An arginine near the end of a helix sat at the centre of this binding site, between a lysine and a phenylalanine. The target was a DUF7742 domain-containing protein from Paracoccaceae, possibly just one domain of it, and the binder was an antibody Fv.

Target sequence: MRTITHADVVRVARSVMRVPEPCVRAEISRYLAQAHAADLYRKRFGRIHPFWGNGSLGGAVPHLPAGCMEHSLSSPAYLRAIASVIEAVLDWRDRAE

Starting design: VH: EVQLVESGGGLVQPGGSLRLSCAASGFTLDDGEIHWVRQAPGKGLEWVARIDLEDGTTRYADSVKGRFTISADTSKNTAYLQMNSLRAEDTAVYYCAKATQDYDDPGQYVWGQGTLVTVSS VL: DIQMTQSPSSLSASVGDRVTITCRASQDISSFGFSFLAWYQQKPGKAPKLLIYWTNKLQSGVPSRFSGSGSGTDFTLTISSLQPEDFATYYCQQGLFKTDTFGQGTKVEIK

Nothing was measured in a binding experiment; all structures and outcomes were computed predictions. Residues are numbered sequentially along each chain, and antibody residues carry the prefix VH or VL. Each variant was made from the working design, the best so far, and compared with it.

VL D100->S, in CDR-L3, was predicted to bind far worse. The aspartate had formed a salt bridge with the target's R44, and with serine the complex could not be modelled reliably. A short, neutral hydroxyl is probably a poor substitute for a carboxylate beside this arginine.

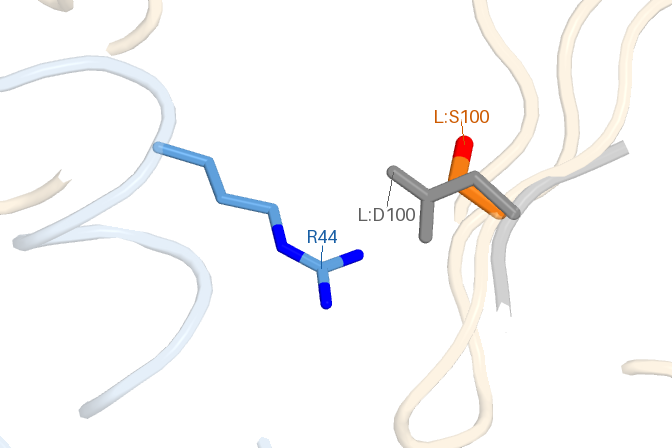
VL D100->S near target R44, with the variant laid onto the earlier design's pose; in the close-ups the old side chain is gray, the new one orange and target residues blue. In every panel, a dashed line is a polar contact in that particular model; the description keeps to bonds found in a majority of the models.

VH Q101->S, in CDR-H3, was expected to hurt. The glutamine had only grazed target R42, K43 and G46, yet the serine variant had no dependable binding pose. Such light contacts did not explain the loss, although the longer side chain's reach may have mattered.

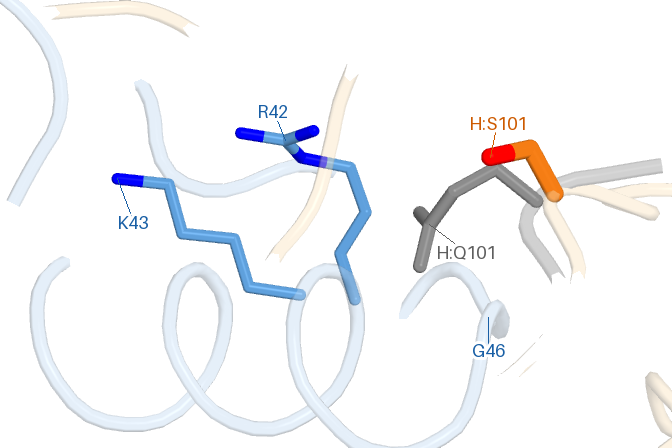
VH Q101->S with target R42, K43 and G46.

VL Y53->H, in the framework, left predicted binding about the same. Tyrosine had rested against target Y41, F45 and R47 and hydrogen-bonded to R47. Histidine kept all of this and added a hydrogen bond to Y41, while VH D52 and VH E54 made new contacts with target K43. Either polar aromatic ring apparently served, and the tyrosine stayed.

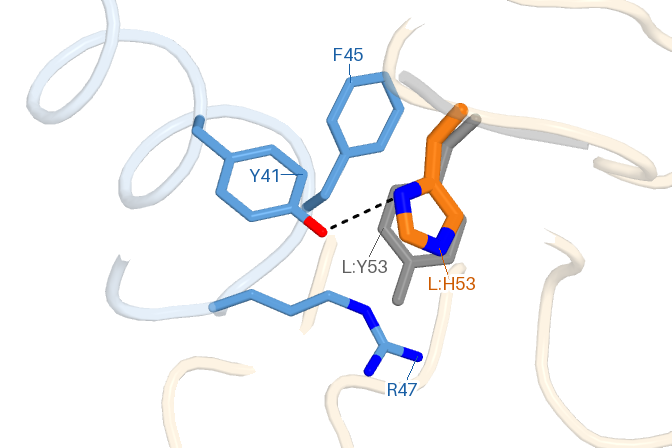
VL Y53->H beside target Y41, F45 and R47.

With VH R50->Q, in CDR-H2, the antibody was less likely to bind, by the model. This arginine lay close to the target's R44, so removing its positive charge might have relieved a repulsion. Instead, no trustworthy pose emerged. The contacts did not show why, but a pair of like charges was evidently not enough to mark a residue as dispensable.

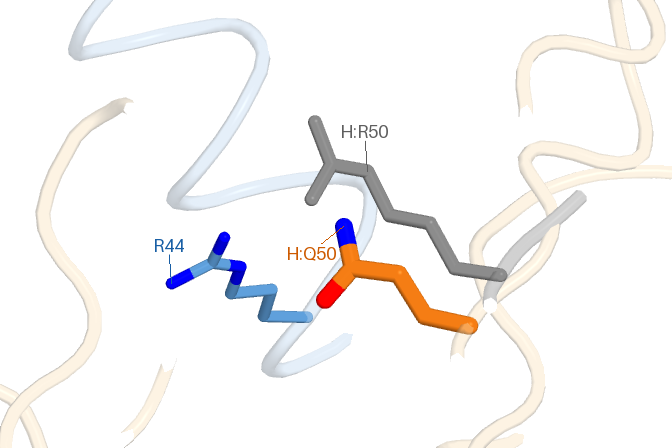
VH R50->Q and target R44.

VL G95->F, in CDR-L3, improved the modelled interface greatly. Glycine had offered a backbone hydrogen bond to target R44. Phenylalanine gave that up and settled against L40, R44 and F45 on the target. Elsewhere, VH H35 met target R44 and VL F32 and VL F34 reached target S29 and Q34, while VL Y53 lost touch with target Y41. The ring probably filled space that glycine had left empty, since an aromatic face suits leucine, phenylalanine and the long side chain of arginine alike. This variant became the working design.

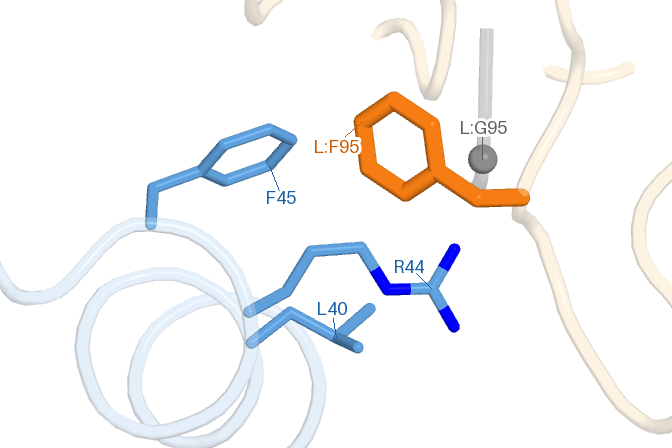
VL G95->F among target L40, R44 and F45.

VL F95->I, at the same position, was predicted to bind much worse. Isoleucine still touched target R44 and F45 and regained the backbone hydrogen bond to R44, but it no longer reached L40. Its neighbour VL L96 also lost a backbone hydrogen bond to target H36. Being hydrophobic seemed insufficient here: the shorter, branched side chain could not cover the same surface as a flat ring.

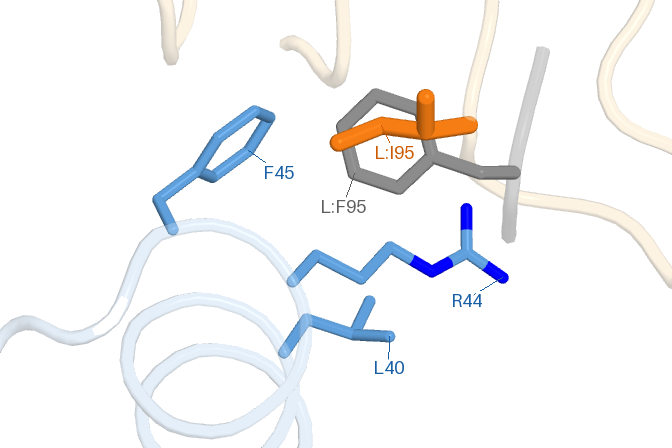
VL F95->I with target L40, R44 and F45.

The modelled interface deteriorated with VL L96->E, the next residue along CDR-L3. Glutamate kept leucine's backbone hydrogen bond to target H36 and added a salt bridge with target R95. The contacts alone therefore did not account for the result. An exposed salt bridge often gains little over contact with water, and leucine may have been helping to shape the loop.

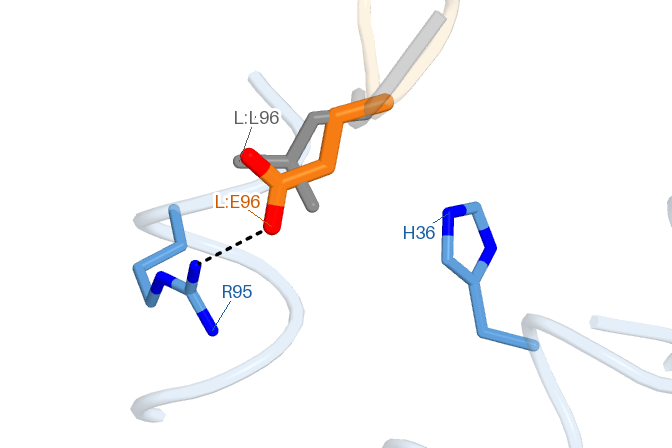
VL L96->E near target H36 and R95.

VH R50->Y, in CDR-H2, was expected to hurt badly. Tyrosine removed the positive charge near target R44 but hardly touched that residue, and VH H35 lost its own contact with it. Neither glutamine nor tyrosine had been able to stand in for this arginine, which suggested that it helped organize the antibody surface around target R44.

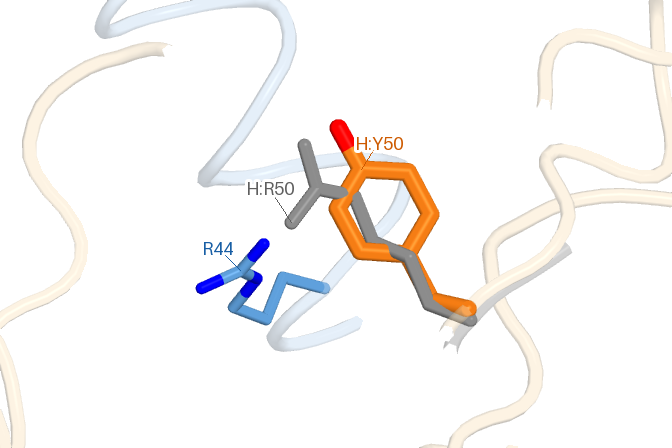
VH R50->Y next to target R44.

VH G32->D, in CDR-H1, made the antibody far less likely to bind, by the model. Glycine had just brushed target R42 and K43, and the aspartate variant could not be placed with confidence. Although the charge complemented those residues, there may have been no room for a side chain, or the loop may have needed a backbone shape that glycine adopts more easily.

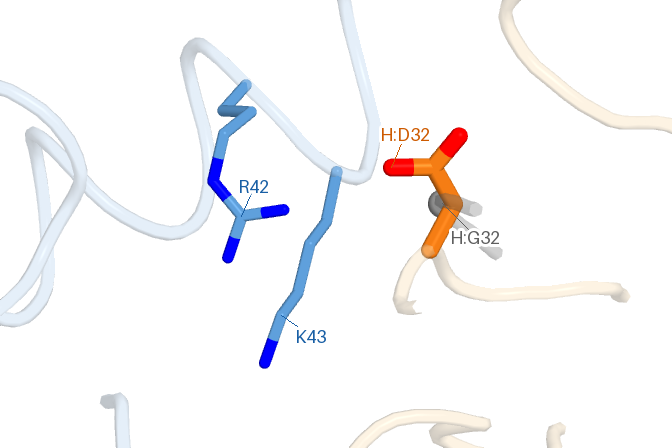
VH G32->D by target R42 and K43.

VL S31->L, in CDR-L1, was predicted to bind better. Serine had made only slight contact with target A33, whereas leucine lay against both A33 and the target's W92. A larger nonpolar side chain plausibly buried this hydrophobic patch more fully. The mutation joined VL G95->F in the working design.

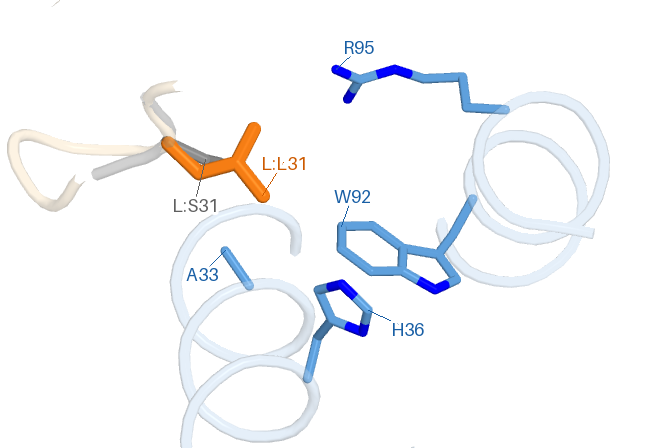
VL S31->L with target A33, H36, W92 and R95.

VH D52->E, in CDR-H2, made little difference to the modelled interface. Both acids formed a salt bridge with target K43. The longer glutamate also leaned on that lysine, and VH E33 gained contact with target R44, without a clear benefit. The flexible lysine could presumably accommodate either length, and aspartate was retained.

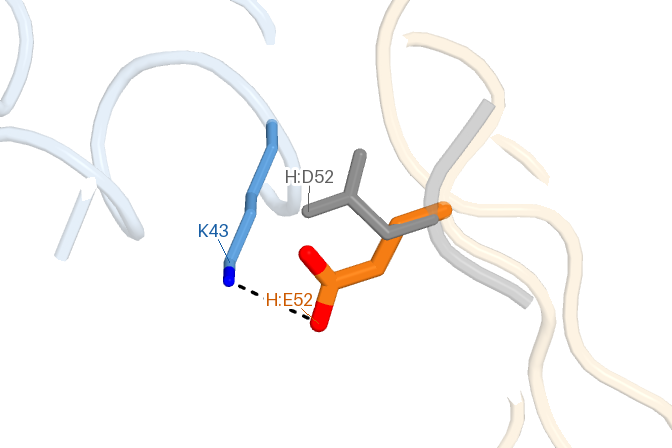
VH D52->E and target K43.

VL F95->D, in CDR-L3, was predicted to bind far worse. Phenylalanine's contacts with target L40, R44 and F45 gave way to a complex with no reliable pose. An acid might seem a natural partner for R44, but the surrounding surface was largely nonpolar, and aspartate probably covered too little of it while being costly to bury.

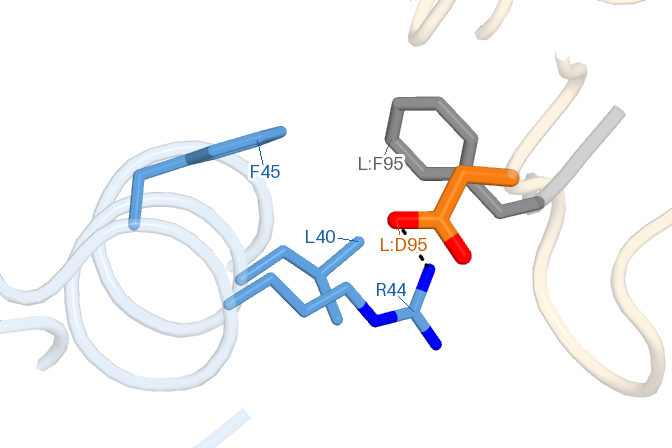
VL F95->D beside target L40, R44 and F45.

With VL W54->S, in CDR-L2, the modelled interface deteriorated sharply. Tryptophan had spanned target A37, L40, Y41 and F45. Serine reached only Y41, with which it formed a hydrogen bond, and VL L31, VL F32 and VL F36 lost their respective contacts with target W92, S29 and H36. The broad indole ring appeared to steady neighbouring CDR-L1 as well as covering the target's helix.

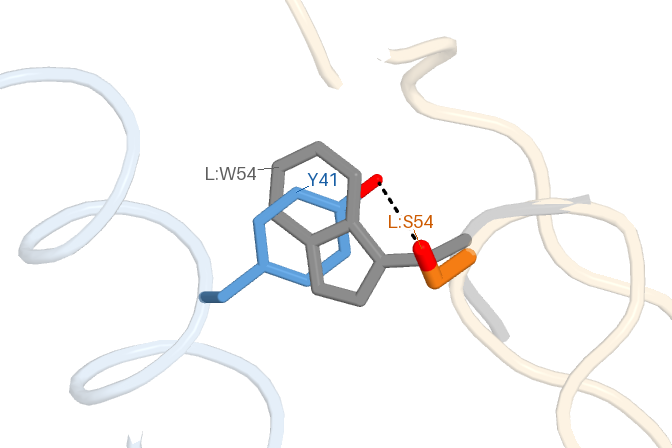
VL W54->S at target Y41, with the old binder laid onto the new pose.

VL F34->Y, in CDR-L1, was expected neither to help nor to hurt appreciably. Tyrosine kept phenylalanine's contacts with target A37 and W52 but lost the one with A33. The shared ring seemed to do the work, with the hydroxyl merely tolerated, so the working design kept phenylalanine.

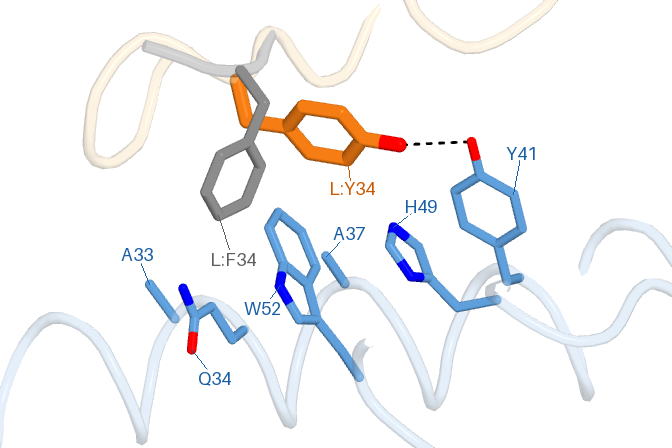
VL F34->Y among target A33, Q34, A37, Y41, H49 and W52.

VL L96->G, in CDR-L3, left the antibody much less likely to bind, by the model. The backbone hydrogen bond to target H36 survived, but the adjacent VL F97 came away from target H36, W92 and A96. Together with the glutamate variant, this suggested that leucine supported the loop's conformation, a role that a charged side chain filled less well and flexible glycine worse still.

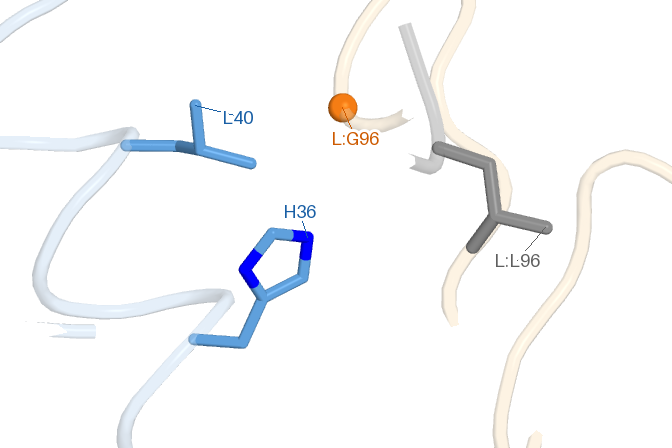
VL L96->G near target H36 and L40.

VL F95->G, which restored the starting residue in CDR-L3, was predicted to bind far worse. The backbone hydrogen bond to target R44 returned, but the ring's contacts with L40, R44 and F45 vanished. VL W54 also slipped off target L40, VL F36 left target H36, and VH Q101 lost a hydrogen bond to the backbone of target R42. Even with VL L31 present, the phenylalanine appeared to hold the surrounding interface together.

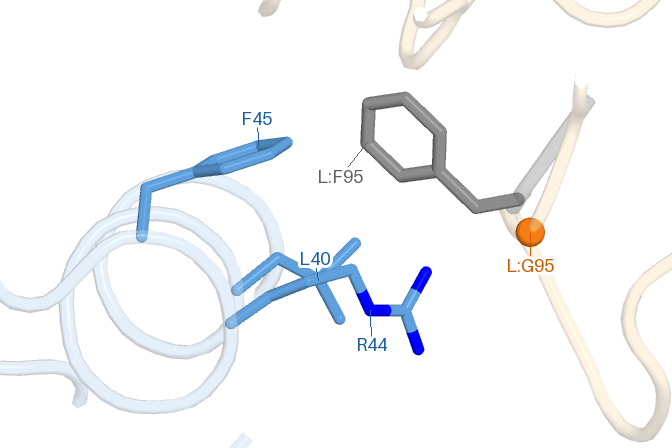
VL F95->G with target L40, R44 and F45.

VH E33->V, in CDR-H1, was expected to hurt severely. Glutamate had formed salt bridges with target K43 and R44, and its backbone had hydrogen-bonded to that of K43. Valine merely rested against K43, and the pose shifted. VH E54 gained a salt bridge with that lysine, but CDR-L1 lost contacts with target S29, H36 and W92. The glutamate probably fixed the antibody's position on the basic end of the helix.

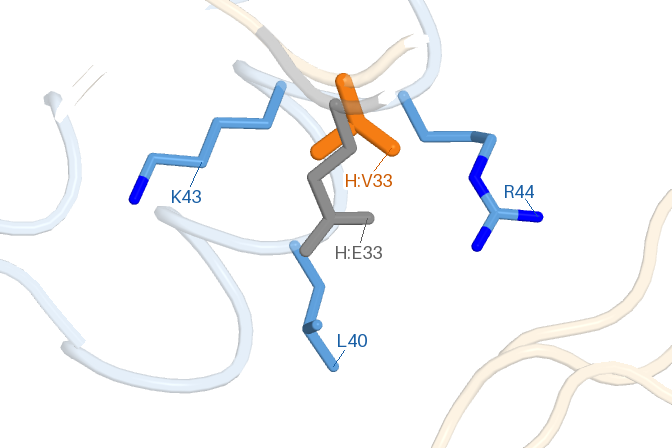
VH E33->V beside target L40, K43 and R44.

The best design overall carried VL G95->F and VL S31->L. It had a confidently modelled interface and was predicted to bind far better than the starting antibody.

Final design: VH: EVQLVESGGGLVQPGGSLRLSCAASGFTLDDGEIHWVRQAPGKGLEWVARIDLEDGTTRYADSVKGRFTISADTSKNTAYLQMNSLRAEDTAVYYCAKATQDYDDPGQYVWGQGTLVTVSS VL: DIQMTQSPSSLSASVGDRVTITCRASQDISLFGFSFLAWYQQKPGKAPKLLIYWTNKLQSGVPSRFSGSGSGTDFTLTISSLQPEDFATYYCQQFLFKTDTFGQGTKVEIK

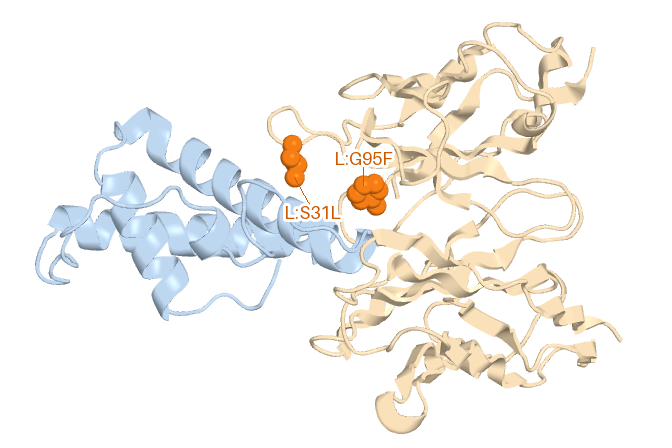
The whole final complex, with the target in pale blue, the binder in pale orange and the side chains that differ from the start as orange spheres.

For this target, the predictions favored acids around the basic stretch from R42 to R44 and large nonpolar side chains on the surface beside it. VH E33 and VL D100 carried the key salt bridges, with target K43 and R44, and either acid served at VH 52. The hydrophobic core called for phenylalanine at VL 95, against target L40, R44 and F45, and tryptophan at VL 54, across target A37 to F45. Leucine was preferred at VL 31, facing target A33 and W92, and at VL 96, where it probably supported CDR-L3. Tyrosine or histidine suited VL 53, and phenylalanine or tyrosine suited VL 34.

The predictions argued against shrinking the core aromatics, neutralizing VH E33 or VL D100, and adding acids simply because a positive charge was nearby, as at VH 32, VL 95 and VL 96. They also favored keeping VH G32, VH R50 and VH Q101, whose value was not apparent from their starting contacts.